The starting design is a 64-residue minibinder with four helices, modeled against a right-handed parallel beta-helix repeat-containing protein from Haladaptatus. The structures are computed, and every verdict on binding is likewise a prediction from the modeled interface, with nothing measured.

Target sequence: MINASHVTVNGSGHTIKGRGVTDTTGVLVDNASGVSDVTIHSVRVVRWNRAIHVSNASSVTVRNVSAVRSTEGITVWNSSNVSIEHSRSARNLFGILVDNRSENVDYSTLHYYENQLNSTRGRGQVSS

Starting binder: DDDEDPPEYQLMRRTFREASKNKPNEKDVIKELAKYSDEELRKIFSPFLEPDSLDVFIEHIRSN

Predicted structure:
Amino acid sequence: MINASHVTVNGSGHTIKGRGVTDTTGVLVDNASGVSDVTIHSVRVVRWNRAIHVSNASSVTVRNVSAVRSTEGITVWNSSNVSIEHSRSARNLFGILVDNRSENVDYSTLHYYENQLNSTRGRGQVSS
Amino acid sequence: DDDEDPPEYQLMRRTFREASKNKPNEKDVIKELAKYSDEELRKIFSPFLEPDSLDVFIEHIRSN
């Protein structure tokens, strides 16, 4: 869990394999008070409920990361200025989910392979 | 392939697979999922999706 600002996580090309696709999170960026200036790179995150979850954060860079065989590959919640660069979301049920509270989320270089649904992007908040 | 997955998870995966079968466009996959009611979608997906993710998913289905 990354709950502090000004953090760089270098996975060094390692794989973080989860125990299962329910109620687990691989890489979590979150703090109720907000988190800023976080970089996650060079890691493969495999077989989690949420492989990579970014919430309540700003200025987050995800680079050279693979989210694989998870329920939710990448999720971006209530966050701004999130850049997902040269990364892969593969064989997940959901490739990436972004809520409507999030702003300036760039995942144009996110590559999809064999997800059931590559991109889910909606209003984000519970309507009605 | 993993027989370690719960039967309920396999049901969720199968639901997606059927919706995407012969659908080259995600727009068409969403249309197929839209045939399920909110109640059905919540029943199938809620064991495995966080409540907020499920809300975004349903909103996505209904908005497209």

The binder sits mostly on the target's loops. Its acidic N-terminal tail reaches target Arg47 and Arg69. Binder Met12 and Phe16 (helix 1), Ile30 (helix 2), Phe45 (helix 3) and Phe57 (helix 4) cover a hydrophobic patch made of target Leu93, Phe94 and Leu117. Beside it, binder Glu26 hydrogen-bonds to target Asn118, while helix 4 runs past target Arg50, Glu72 and Trp77. Each candidate applies one or more swaps to the best design so far and is compared with it.

Candidate 1, Asp2→Glu, ranks better. In the tail, Asp2 forms salt bridges with target Arg47 and Arg69, whereas the longer Glu keeps the charge but settles on no partner. The contacts don't explain the gain, but the swap is carried forward.

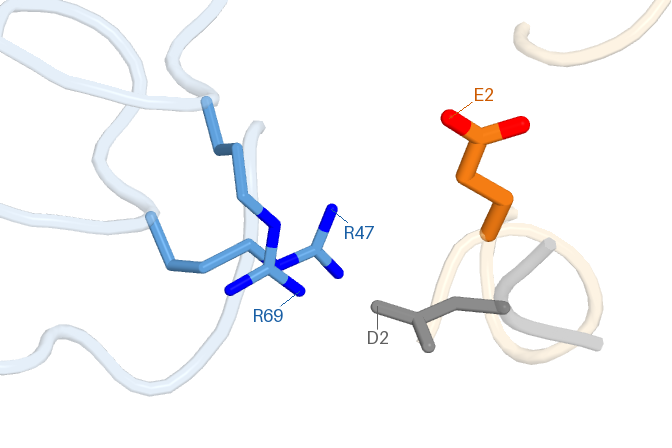
Asp2→Glu near target Arg47 and Arg69, with the old side chain gray, the new one orange and target residues blue. Each close-up shows one of several predicted models, with close polar atoms joined by dashes; only those that persist from model to model count as bonds in the text.

Candidate 2, Glu26→Arg + Phe48→Ile, is predicted to impair binding severely. Glu26 lies against target Leu117 and hydrogen-bonds to both the side chain and backbone of target Asn118. Arg reverses the charge and trades all that for a backbone hydrogen bond to target Gln116. In the loop before helix 4, Ile48 gives up Phe's contact with target Thr22 and its backbone bond to target Asn49. Either loss could be responsible.

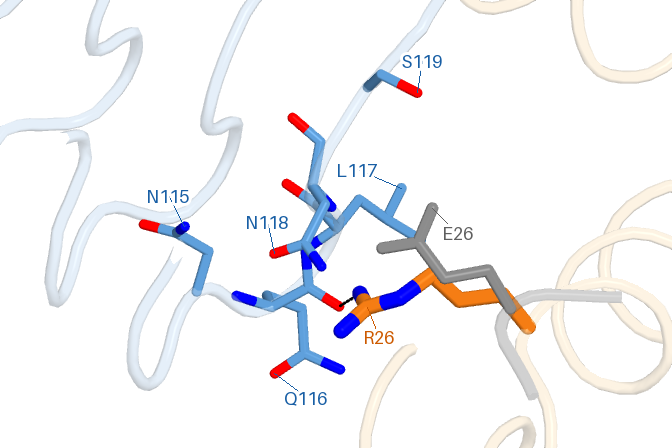
Glu26→Arg beside target Gln116, Leu117 and Asn118.

With candidate 3, Pro6→Asp + Leu49→Ile + Glu50→Leu, predicted affinity increases. Pro6 has no lasting partner, but Asp gives the tail a salt bridge to target Arg47. Loop residue Ile49 keeps target Phe94 and exchanges target Glu72 for Leu93, a more natural neighbor for a hydrocarbon side chain. Leu50 rests on target Asn49 and Arg50, and removes an acid that started out near target Asp23. Elsewhere, binder Asp3 pairs with target Arg69 and binder Glu8 engages target Thr22. The credit is shared, and all three swaps stay.

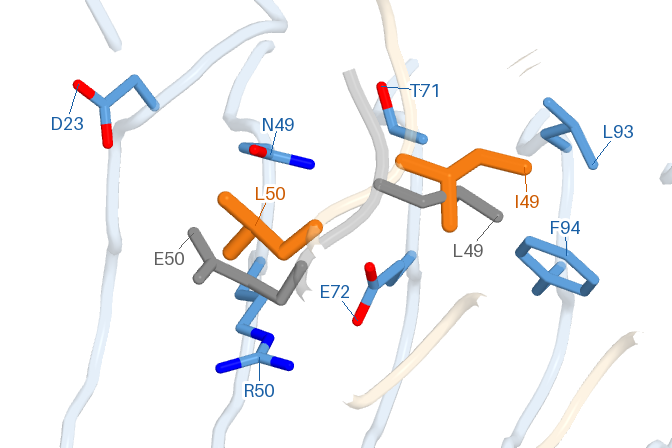
Leu49→Ile + Glu50→Leu among target Asn49, Arg50, Glu72, Leu93 and Phe94.

Candidate 4, Phe16→Tyr + Phe48→Thr + Asp52→Trp, ranks far worse. Tyr16 keeps Phe's contacts and adds a hydrogen bond to the backbone of target Gln116, while Thr48 loses the backbone bond to target Asn49. On helix 4, Asp52 has a salt bridge with target Arg50 and a hydrogen bond to target Trp77. The new Trp still touches that ring but makes neither polar link, which may be part of the cost.

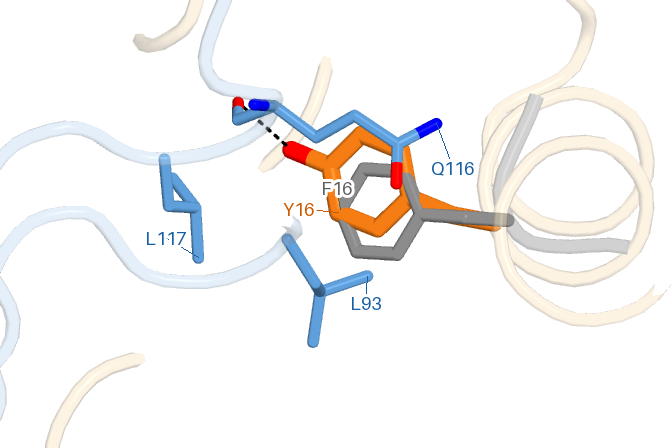
Phe16→Tyr next to target Leu93, Gln116 and Leu117.

Predicted affinity decreases sharply for candidate 5, Asp3→Arg + Ser53→Lys. Asp3 pairs with target Arg69, and little Ser53 on helix 4 hydrogen-bonds to target Arg50 and Glu72. The altered binder cannot be placed reliably, so its contacts are unknown. Both swaps bring positive charge toward a target arginine, making repulsion a plausible cause.

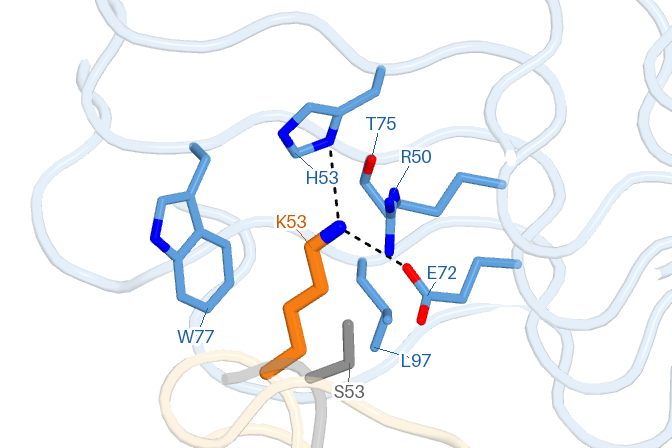
Ser53→Lys with target Arg50, Glu72 and Trp77.

Candidate 6, Glu2→Arg + Arg17→Lys + Glu26→Ala, also ranks much worse. Arg2 leaves target Arg69, which Glu2 now touches, and Lys17 on helix 1 drops a faint contact with target Gln116. Ala26 is short and has no polar side chain, so the links to target Leu117 and Asn118 vanish. That is the largest direct loss, though binder Asp3 and Glu8 shed contacts too.

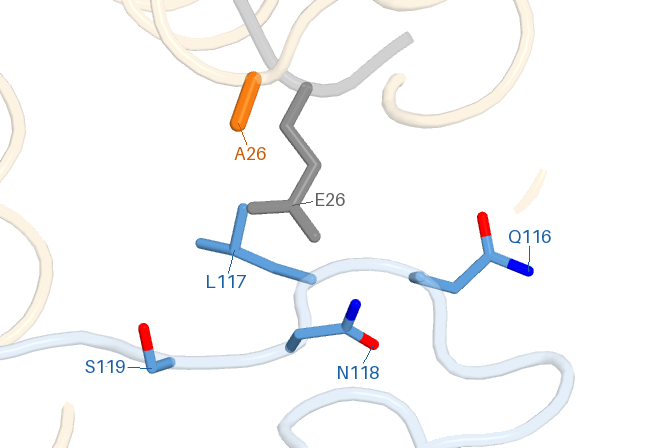
Glu26→Ala opposite target Leu117 and Asn118.

Candidate 7, Arg17→Lys + Val29→Gly, leaves predicted affinity about the same. Lys grazes target Gln116 just as Arg does, and Gly on helix 2 removes only a marginal touch on target Leu117. Both positions appear peripheral, which suggests Lys17 was not the main trouble in candidate 6. The swaps are not kept.

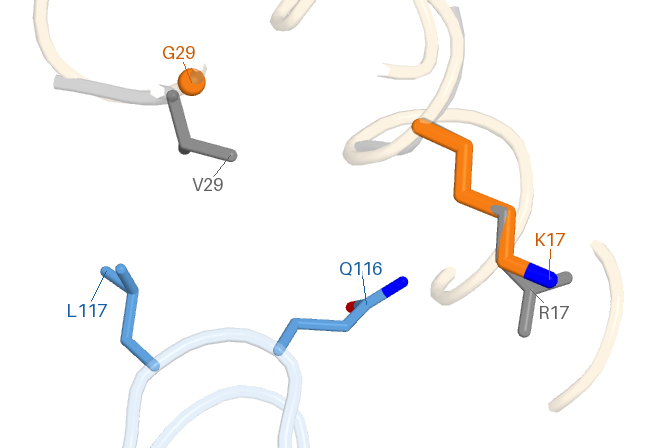
Arg17→Lys + Val29→Gly near target Gln116 and Leu117.

Candidate 8, Glu2→Trp, makes no real difference to the ranking and is set aside. Glu2 leans on target Arg69, while the bulky ring only brushes it. This tail position seems able to spare its charge, perhaps because other acids are close by.

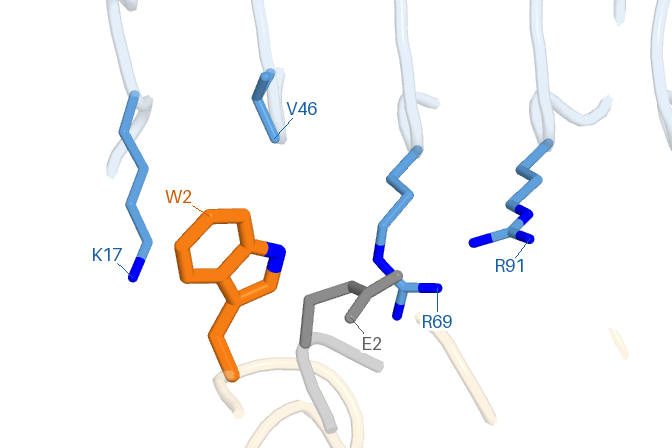
Glu2→Trp with target Lys17, Arg69 and Arg91.

Candidate 9, Glu2→Tyr + Asp3→Gln + Glu26→Ile, is predicted to impair binding heavily. The model finds no trustworthy placement, so only what was removed can be described: two acids at target Arg69, and the carboxylate that bonds to target Asn118. Since position 2 tolerates an aromatic ring, suspicion falls more on the other two swaps.

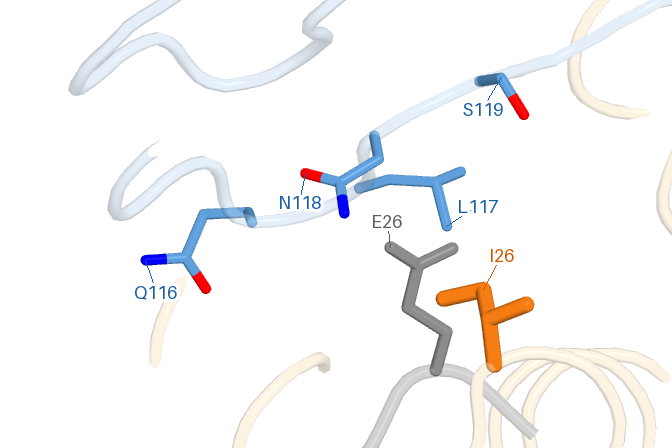
Glu26→Ile alongside target Gln116, Leu117 and Asn118.

For candidate 10, Glu8→Phe + Tyr9→Asp, predicted affinity falls steeply. At the start of helix 1, Glu8 hydrogen-bonds to target Thr22 and the backbone of target Val21. Tyr9 lies against target Val21 and Arg69 and bonds to the backbone of target Arg91. Afterward, Phe8 merely rests on target Ser70 and Asp9 forms a salt bridge with target Arg69. Binder Arg13 also loses backbone bonds to target Arg91 and Glu114. One new charge pair apparently cannot replace this network.

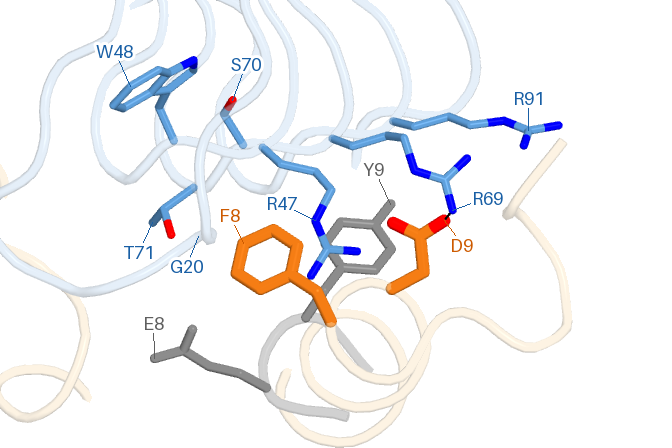
Glu8→Phe + Tyr9→Asp among target Arg47, Arg69, Ser70 and Arg91.

Candidate 11, Glu8→Asp + Phe48→Tyr, ranks about level and is not adopted. The shorter Asp loses the hydrogen bonds to target Val21 and Thr22, and Tyr48 only skims target Asn49 and Thr71, without the backbone bond. These links therefore look dispensable, hinting that Tyr9 or the bulk of Phe8 mattered more in candidate 10.

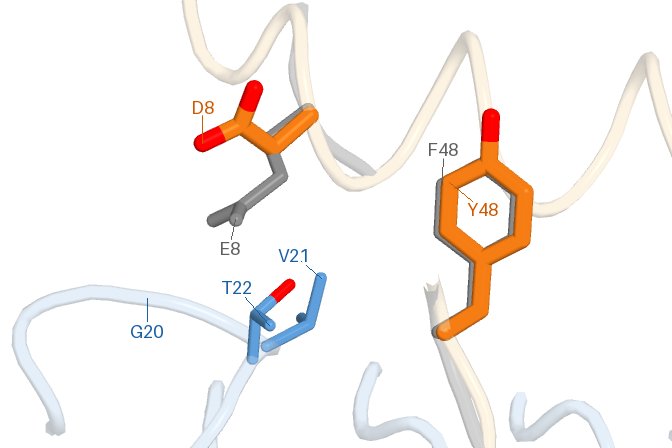
Glu8→Asp + Phe48→Tyr, shown with target Gly20, Val21 and Thr22.

Predicted affinity holds steady with candidate 12, Asp3→Glu. The longer acid sits less snugly against target Arg69 but preserves the salt bridge, so charge may count for more than length here. Asp3 stays.

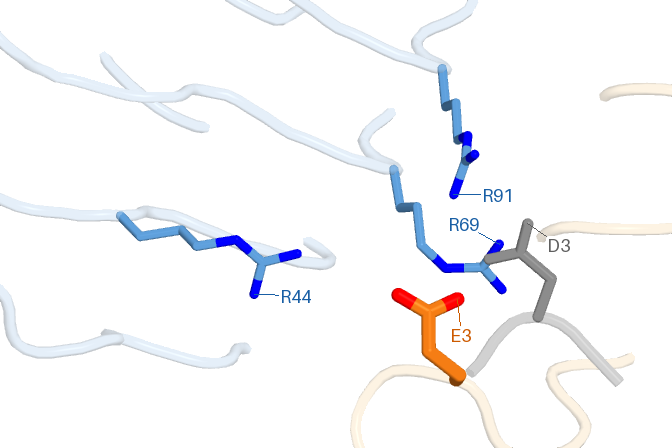
Asp3→Glu near target Arg44, Arg69 and Arg91, with the old binder laid onto the new pose.

Candidate 13, Phe16→Trp + Arg17→Gln + Ser53→Asp, ranks worse. Trp16 adds a contact with target Phe94 and a hydrogen bond to target Gln116, while Gln17 lets go of the target. Asp53 replaces Ser's two hydrogen bonds with a salt bridge to target Arg50, but also puts its negative charge beside target Glu72. Binder Asp52 loses its own bridge to that arginine. A neutral hydroxyl may suit the gap between opposite charges better, though the larger ring could also contribute, as binder Ile30 slips off target Leu117.

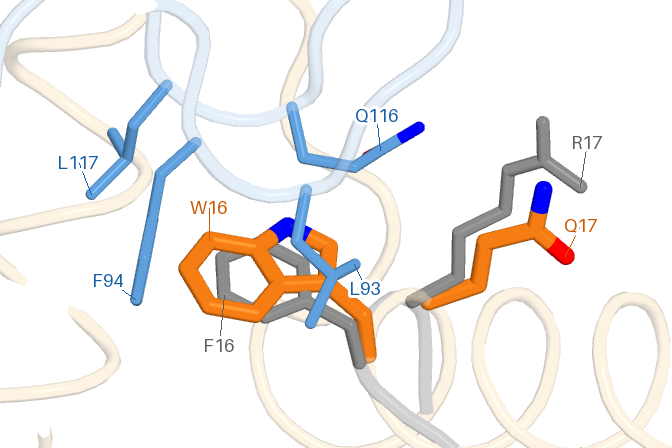
Phe16→Trp + Arg17→Gln by target Leu93, Phe94, Gln116 and Leu117.

Candidate 14, Arg17→Glu + Ile30→Phe + Leu50→Tyr, brings a large decrease in predicted affinity. Glu17 loses a light touch on target Gln116, and Phe30 meets target Leu117 as Ile does. Tyr50 keeps Leu's partners, extends to target Asp23 and gains a backbone bond to target Glu72. These local contacts don't explain the drop. Farther away, binder Asp3 and Glu8 detach from target Arg69 and Thr22, so the larger side chains may shift how the binder sits.

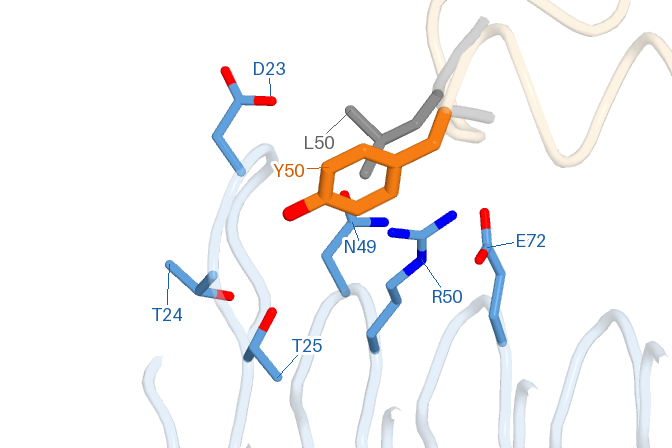
Leu50→Tyr among target Asp23, Asn49, Arg50 and Glu72.

Candidate 15, Arg17→Leu, ranks essentially the same and is left behind. Both side chains make only glancing contact with target Gln116. As a lone swap, it is good evidence that this position needs no positive charge.

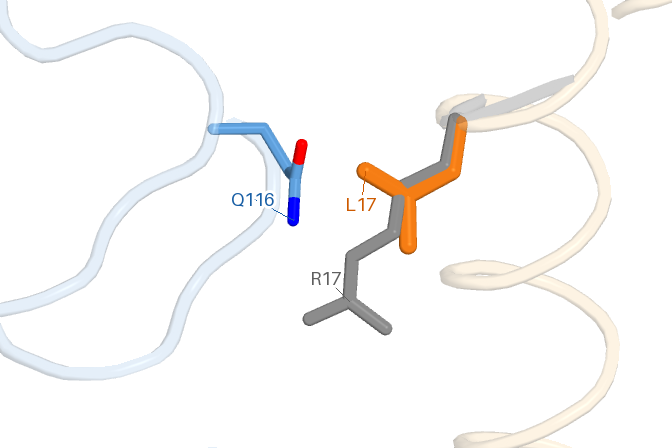
Arg17→Leu beside target Gln116.

Candidate 16, Asp3→Trp + Met12→Tyr + Glu26→Thr, is predicted to impair binding greatly. On helix 1, Met12 touches target Thr71 and Leu93. Tyr spreads farther and hydrogen-bonds to the backbone of target Ser70, Arg91 and Leu93, though binder Tyr9 and Arg13 lose contacts. Meanwhile Trp3 abandons the salt bridge to target Arg69, and Thr26 loses the bonds to target Asn118. A richer set of contacts at one spot evidently need not improve the whole.

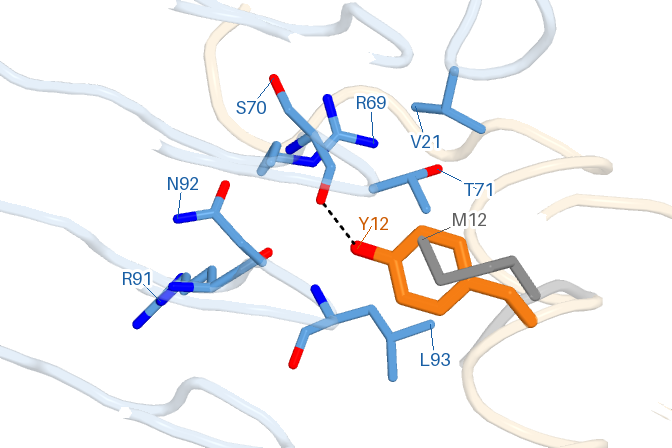
Met12→Tyr among target Ser70, Thr71, Arg91, Asn92 and Leu93.

Candidate 17, Asp1→Asn + Phe16→Leu, is predicted to improve binding. Neither residue at the tail's tip holds on to the target. Leu16 keeps Phe's partners, target Leu93, Gln116 and Leu117, with a smaller side chain. Binder Arg13 gains a backbone hydrogen bond to target Gln116 and binder Asp55 reaches target Gly124, while Glu26 keeps only its bond to the backbone of target Asn118. Leu may let helix 1 settle more comfortably, but its effect is not separated from Asn1's. Both are carried forward.

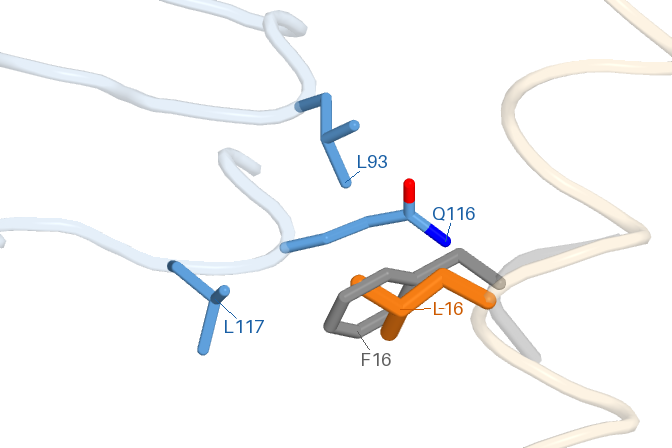
Phe16→Leu against target Leu93, Gln116 and Leu117.

Candidate 18, Glu26→Ile + Val56→Thr, ranks far worse, and its position on the target is too uncertain to read. Ile cannot supply Glu26's hydrogen bond to the backbone of target Asn118. On helix 4, Val56 nestles against target Trp77, Arg121, Gly122 and Gly124. Thr has a similar shape but introduces a hydroxyl that might go unpaired there. Either swap could be costly.

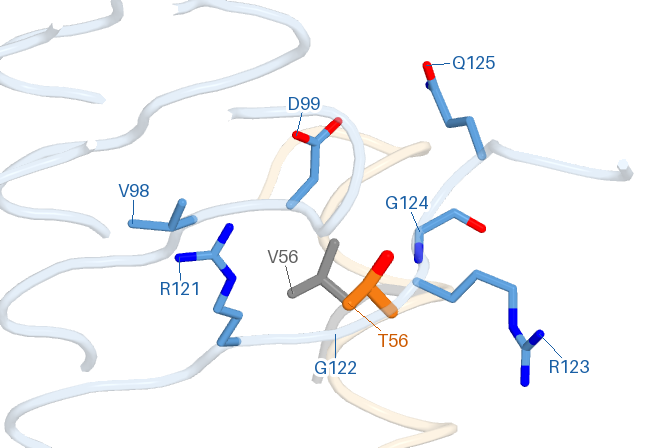
Val56→Thr near target Arg121, Gly122 and Gly124, with the variant laid onto the earlier design's pose.

Candidate 19, Glu4→Asp, produces no appreciable change in predicted affinity. Neither acid finds a regular partner from this tail position, and binder Val56 loses its touch on target Gly124 without evident cost. Glu4 stays.

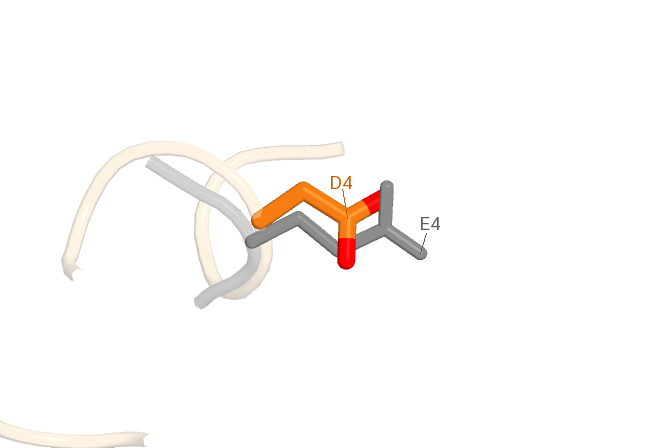
Glu4→Asp, with no target residue close enough to be drawn.

The best design overall is candidate 17, which carries Asp1→Asn + Asp2→Glu + Pro6→Asp + Phe16→Leu + Leu49→Ile + Glu50→Leu. It ranks far better than the start, and its interface is predicted with confidence.

Final binder: NEDEDDPEYQLMRRTLREASKNKPNEKDVIKELAKYSDEELRKIFSPFILPDSLDVFIEHIRSN

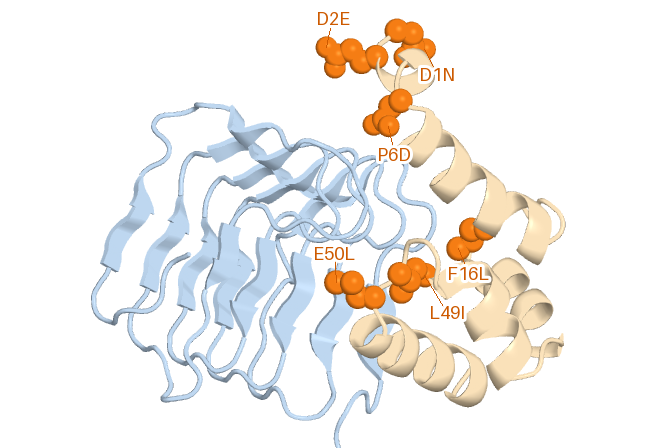
The whole final complex, with the target pale blue, the binder pale orange and the side chains that differ from the start as orange spheres.

For this target, the predictions favor a hydrophobic center with well-matched polar edges. Binder Met12, Leu16, Ile49 and Phe57 cover target Leu93, Phe94 and Leu117, with Leu50 and Val56 extending the nonpolar contact. Moderate size looks preferable: every candidate with a larger ring at binder position 12, 16, 30 or 50 ranks worse, though always alongside other swaps.

At the edges, the predictions favor acids at binder positions 3 and 6 for target Arg47 and Arg69, and Tyr9 and Arg13 for the target backbone around Arg91. They also favor Asp52 and a small, neutral Ser53 facing target Arg50, Glu72 and Trp77, and Glu26 at target Asn118. Every candidate that replaces Glu26 ranks far worse, a consistent pattern even though none changes it alone. Binder positions 2, 4, 17 and 29 look more forgiving.

The changes to avoid, by these predictions, are removing the acid at binder position 3, 26 or 52, charging position 53, and adding bulk for extra contacts at the expense of the surrounding hydrogen bonds.